Side chain choices for a minibinder against a bacterial protein

The target was a bacterial nucleotidyltransferase substrate binding protein like protein, possibly a single domain of it. The binding site lay on helices in the latter half of its sequence and on the adjoining loops.

Target sequence: MPDSDLVRDILEQMLKATYTIQRRFASIQAPADFLASDEGIDRLDAICMQLIAVGESVKNLDKITGGALLSRYPDIEWRRLMGMRDFLSHHYFDLNEQIVYSVCAKHIPQLQQEIARMLKDLAADSGA

Starting binder, 63 residues: MLSDKEKVERARRHAENGELDEAIDIIEELFFGVDFKPYFERNPDKAPELVEKVIEILEEIFQ

Structure prediction before any mutation:
Amino acid sequence: MPDSDLVRDILEQMLKATYTIQRRFASIQAPADFLASDEGIDRLDAICMQLIAVGESVKNLDKITGGALLSRYPDIEWRRLMGMRDFLSHHYFDLNEQIVYSVCAKHIPQLQQEIARMLKDLAADSGA
Amino acid sequence: MLSDKEKVERARRHAENGELDEAIDIIEELFFGVDFKPYFERNPDKAPELVEKVIEILEEIFQ
């Protein structure tokens, strides 16, 4: 049985990352805004690193729980988050502003809600 | 109905047949709804290379 404190710690780190991402994304209204200033580029780079870290955490969480945790939350496309990390780790294509914008605008709010729900569910299970 | 794995296989077949628009539609769906069009406008000759790389990633994920 996986250590529930470890699982909780990983989920809390992921949740914190989503709040950091949202704060850094808040002033961005189009992908080109990332490239319009040094501050925009700094936000893009910082969010990109946070998204890579989230994808790593998803992979680790799936590994330590043997797939049993993430499969309970199918509203999130967990395998695609792992693939996002793979794509962002390779700077072969000059696309990071497009990918980061799409993920932040369309997917991060739902991810944040689901991680919060997972943490709430874990607290309920352990606090019975 | 088509699984994500079957969709990736279809995108691969489209790419092999030079049907890049069809492959792009599938990979955008499977890859967070990312709009690749601005990249292709900046890099009009890079579409086959981008499509190939994204399909490779999706094949690894959905094997």

All structures and binding effects described here were computed, not measured in a laboratory. A script chose the edits, and each variant was made from the running best and compared with it. Below, residues numbered up to 63 belong to the binder, and those from 77 onward belong to the target.

The first variant, E49K, left predicted affinity about the same. In the binder's fourth helix, glutamate and lysine both rested against target Phe93, suggesting that the sign of the charge mattered little there.

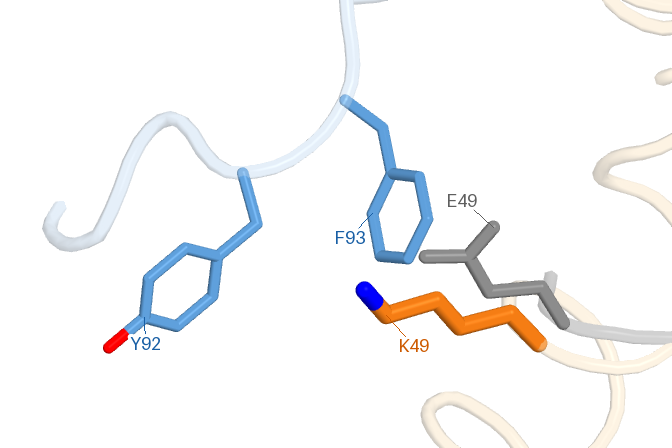
E49K, with the old side chain in gray, the new one in orange, and target Tyr92 and Phe93 in blue. The close-ups each come from a single predicted structure, whose polar contacts are dashed; a bond that most other predictions lack is treated as absent in the text.

D35I lowered predicted affinity. Asp35, in the loop between the binder's second and third helices, had only grazed target Gln98, and the variant could not be placed reliably on the target. So faint a contact does not explain the loss, though a branched, hydrophobic isoleucine may have suited the loop's shape less well.

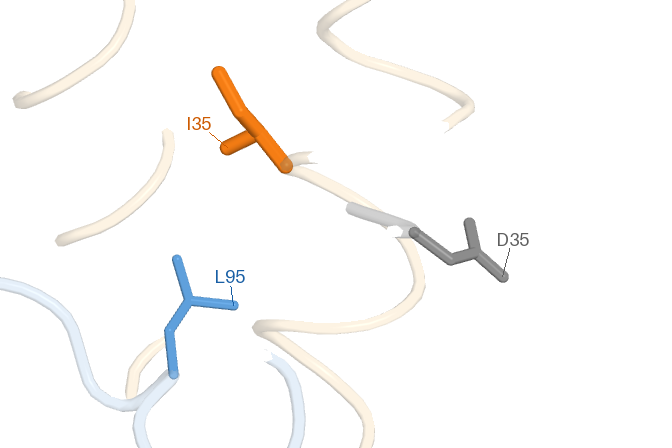
D35I near target Leu95, with the variant laid onto the earlier design's pose.

With L30F, predicted affinity hardly moved. Leu30, in the second helix, had hydrogen bonded through its backbone to target Arg80. Phenylalanine lay against that arginine instead, while binder Glu29 took up a backbone bond to it. Lost packing at binder Phe31 and Leu50 may have offset any gain.

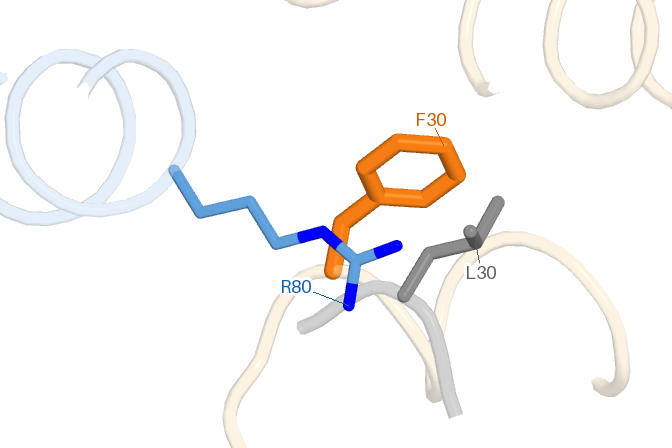
L30F beside target Arg80.

Y39F also gave similar predicted affinity. Either ring at this third-helix position touched target Phe93, Asp94 and Leu95, so the tyrosine hydroxyl appeared dispensable.

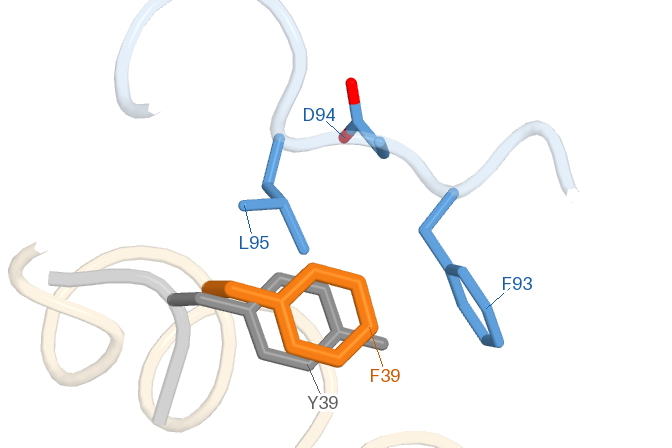
Y39F with target Phe93, Asp94 and Leu95.

Predicted affinity was lower for F32G/I61M. From the binder's loop, Phe32 had nestled among target Arg80, Leu81, Met84, Val103 and His107, while Ile61 in the fourth helix met Arg79 and Gly83. No dependable model of the new complex emerged. Glycine removes the ring and loosens the backbone, a plausible cause, although the methionine may have contributed.

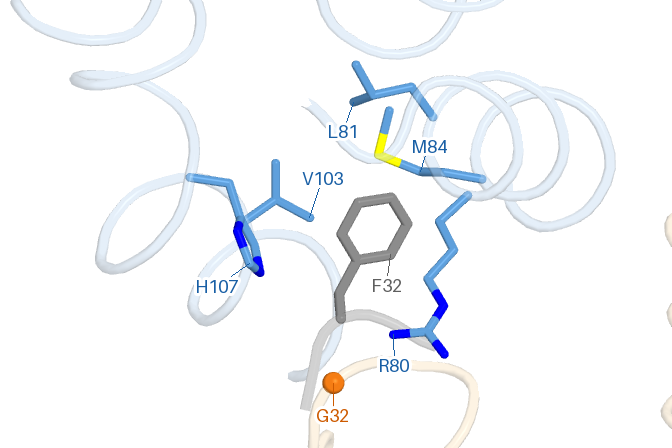
F32G among target Arg80, Leu81, Met84, Val103 and His107.

E49I made no real difference to predicted affinity. Isoleucine touched target Phe93 as glutamate and lysine had, pointing to a tolerant position. The starting design was still the running best.

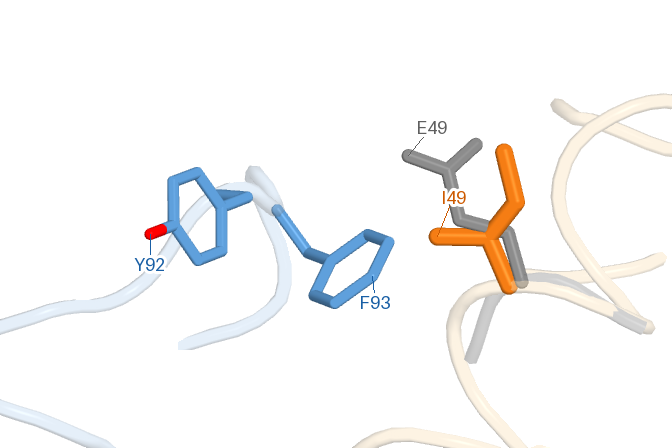
E49I beside target Tyr92 and Phe93.

F31L/L50I gave higher predicted affinity and became the running best. In the loop, Phe31 had covered target Gly83, Met84 and Phe87, whereas leucine kept only Phe87. In the fourth helix, Leu50 had reached Phe87, Phe93 and Leu95, whereas isoleucine kept only Phe93. Meanwhile, binder Glu29 gained a salt bridge and a backbone hydrogen bond to target Arg80. The reshaped side chains may have let the binder settle more favorably, but neither edit can be credited alone.

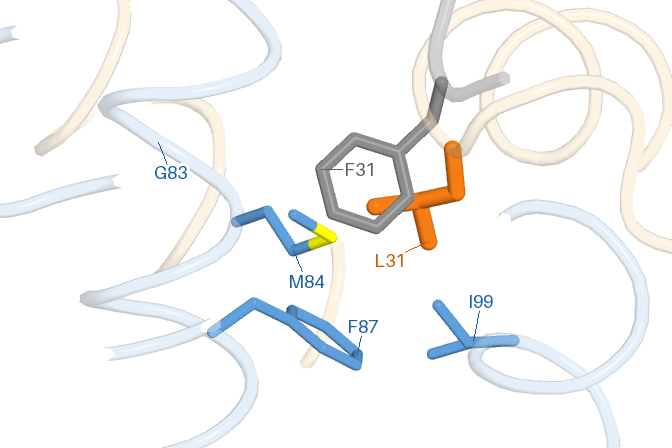
F31L with target Gly83, Met84, Phe87 and Ile99.

V34L resulted in lower predicted affinity. Val34 in the loop had sat against target Gln98 and Ile99, and with leucine the binder's placement became uncertain. The longer side chain may not have fitted so close to the target helix.

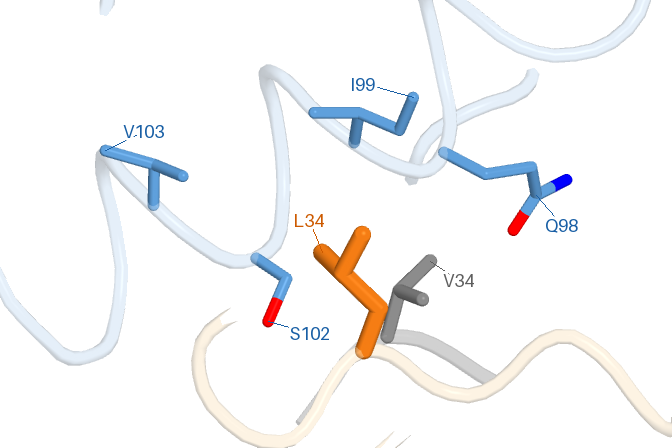
V34L near target Gln98, Ile99, Ser102 and Val103.

For F36L, predicted affinity was higher, and the edit was carried forward. Both side chains reached from the third helix to target Leu95, so the contacts alone do not explain the gain. A smaller, flexible leucine may have fitted that surface better than a rigid ring.

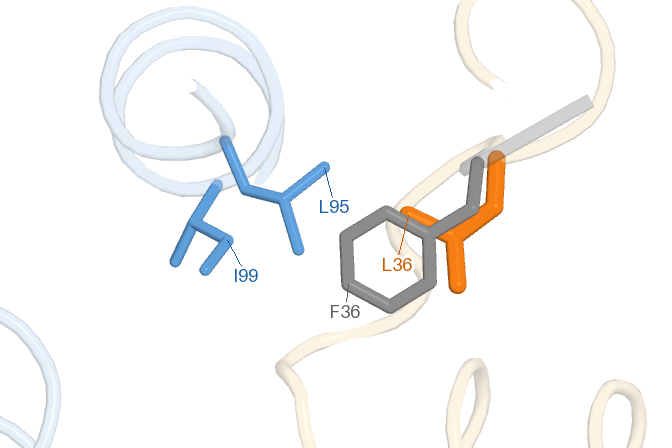
F36L with target Leu95 and Ile99.

D4N lowered predicted affinity. Asp4, in the first helix, had formed a salt bridge with target Arg80 while sitting near the similarly charged Glu77. Neutral asparagine avoided that repulsion but made only a hydrogen bond to Arg80, and binder Ile61 lost its backbone bond to Arg79. The salt bridge was probably worth more than the repulsion cost.

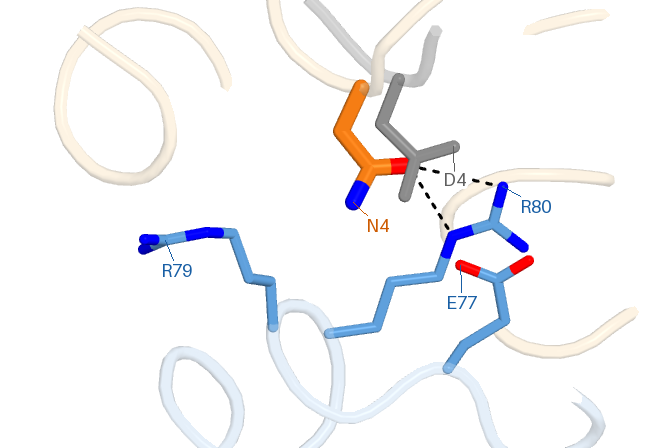
D4N near target Glu77, Arg79 and Arg80.

The L31F/I57S variant had lower predicted affinity too. Phenylalanine at 31 spread across target Gly83, Met84, Phe87 and Ile99. In the fourth helix, serine traded Ile57's packing against Phe87, His90 and Phe93 for a hydrogen bond to Asp86. Binder Glu29 also lost its salt bridge, and the loop lost backbone bonds to target Lys106 and His107. Crowding at 31, lost hydrophobic cover at 57, or both could have been responsible.

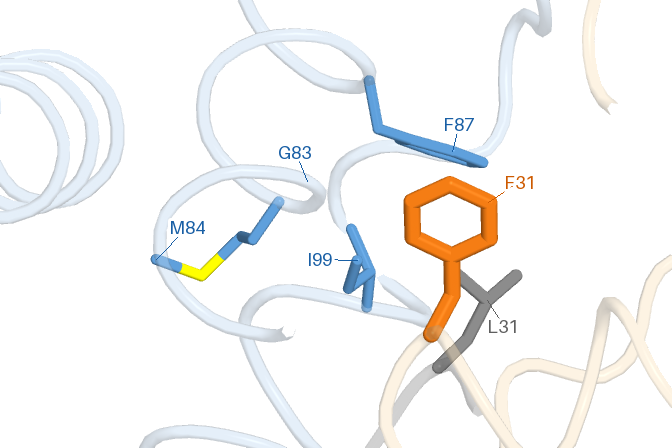
L31F with target Gly83, Met84, Phe87 and Ile99.

With L36K/R42K, predicted affinity was far lower. In the third helix, Leu36 had touched target Leu95 and Arg42 had formed a salt bridge with Glu97. The variant had no trustworthy bound structure. Putting a charge against hydrophobic Leu95 seems the harsher change, since lysine at 42 stays positive, but the effects were not separated.

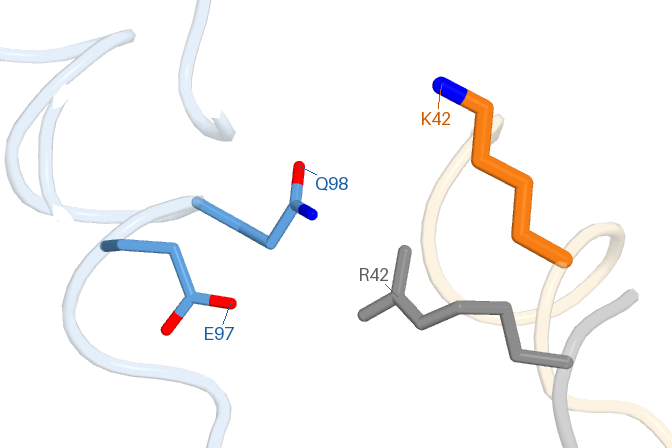
R42K near target Glu97 and Gln98, with the variant laid onto the earlier design's pose.

D4E/V54L left predicted affinity essentially level and was not kept. Glutamate preserved the salt bridge to target Arg80 and added one to Arg79, while remaining near Glu77. In the fourth helix, leucine met target Phe87 and Phe93 just as valine had.

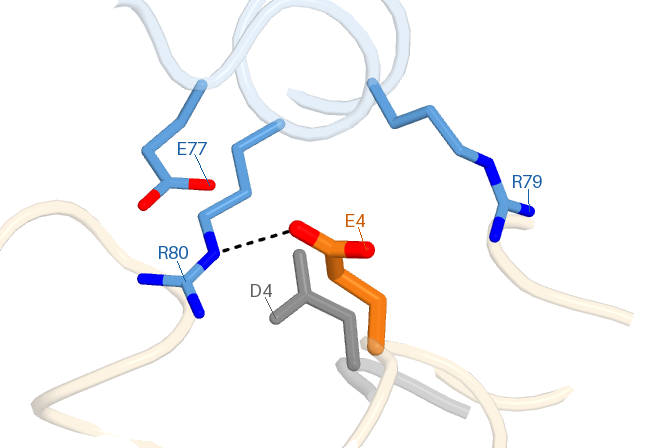
D4E with target Glu77, Arg79 and Arg80.

Predicted affinity was again about the same for F62Y, so the running best stood. Near the end of the fourth helix, Phe62 had leaned on target Arg79 and Arg80, while tyrosine touched only Arg79. Binder Val54 lost contact with Phe93 and Ile61 lost its backbone bond to Arg79, apparently at little cost.

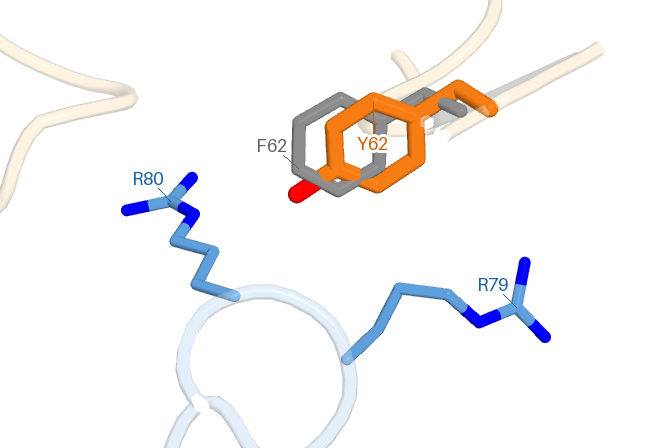
F62Y beside target Arg79 and Arg80.

F32W gave far higher predicted affinity and became the running best. Tryptophan occupied the same pocket of target Arg80, Leu81, Met84, Val103 and His107, keeping the backbone hydrogen bond to His107 but losing the one to Ser102. Its larger ring system probably filled the space more completely. Elsewhere, binder Asp4 gained a salt bridge to Arg79 and no longer lay close to Glu77, which may also have helped.

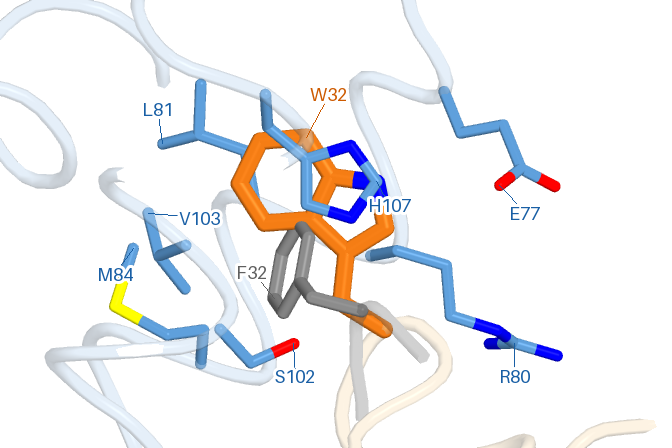
F32W among target Glu77, Arg80, Leu81, Met84, Ser102, Val103 and His107.

For D4I/I57V, predicted affinity was much lower. Isoleucine at 4 gave up the salt bridges to target Arg79 and Arg80 and only brushed Arg79. Valine at 57 retained contact with Phe87, His90 and Tyr92 and added Phe93. The lost charge pairing is the likelier cause, in line with D4N, though a cost from the smaller valine cannot be excluded.

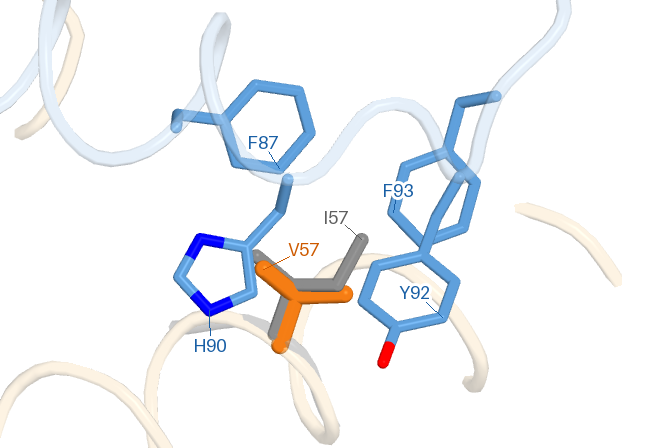
I57V with target Phe87, His90, Tyr92 and Phe93.

K53F sharply lowered predicted affinity. Lys53, in the fourth helix, had lain against target Tyr92, whereas phenylalanine met His90 and Phe93. Farther away, binder Asp4 lost its salt bridge to Arg79, and Trp32 lost Leu81 while gaining Ile99 and a backbone bond to Ser102. The new ring may have nudged the whole binder into a poorer position.

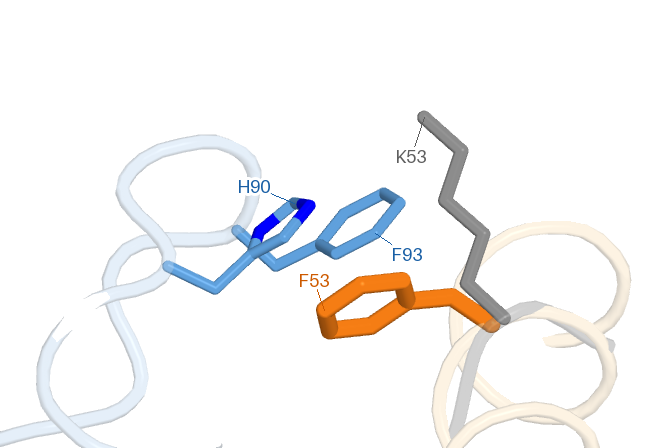
K53F near target His90 and Phe93, with the old binder laid onto the new pose.

D4E on its own gave far lower predicted affinity. Glutamate made the same salt bridges to target Arg79 and Arg80 as aspartate, so the contacts offer no clear explanation. The edit had been tolerated alongside V54L when position 32 was phenylalanine. Perhaps the arrangement with Trp32 left less room for a longer side chain, or V54L had masked a cost.

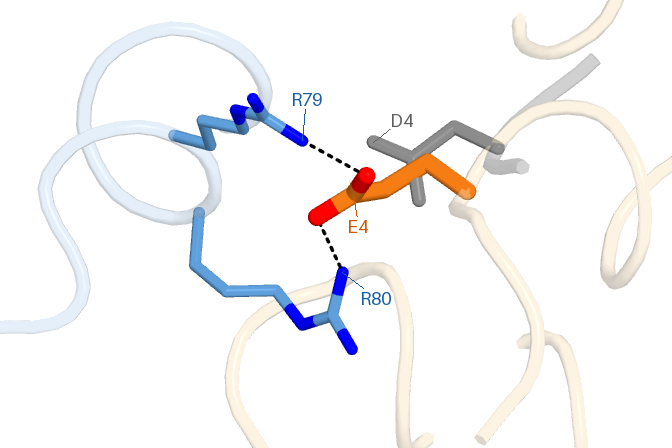
D4E beside target Arg79 and Arg80.

The best design overall carried F31L/F32W/F36L/L50I. Its predicted affinity was far higher than the starting design's, and its interface was modelled with confidence.

Final binder: MLSDKEKVERARRHAENGELDEAIDIIEELLWGVDLKPYFERNPDKAPEIVEKVIEILEEIFQ

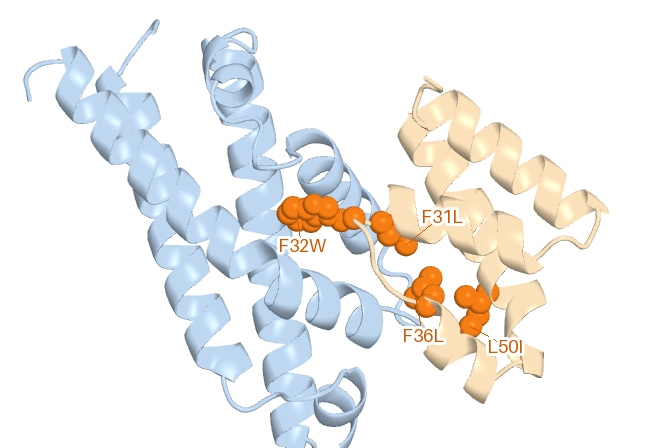
The whole final complex, with the target in pale blue, the binder in pale orange, and side chains that differ from the start as orange spheres.

Against this target, the predictions favored a large aromatic anchor at binder position 32, with tryptophan well ahead of phenylalanine in the pocket around target Met84, Val103 and His107. Nearby, they favored more modest hydrophobic side chains: valine at 34, leucine at 36 against target Leu95, and leucine at 31 together with isoleucine at 50. Aspartate was preferred at position 4, pairing with target Arg79 and Arg80, while binder Glu29 also engaged Arg80. Along the fourth helix, hydrophobic Val54, Ile57 and Ile61 covered target Phe87, and Lys53 lay against Tyr92. Positions 30, 39, 49 and 62 tolerated the substitutions tried.

The predictions argued against neutralizing position 4 or lengthening it alongside Trp32, and against isoleucine at 35, leucine at 34 and phenylalanine at 53. Glycine at 32, lysine at 36 and serine at 57 also looked unfavorable, although each was seen only with a second edit.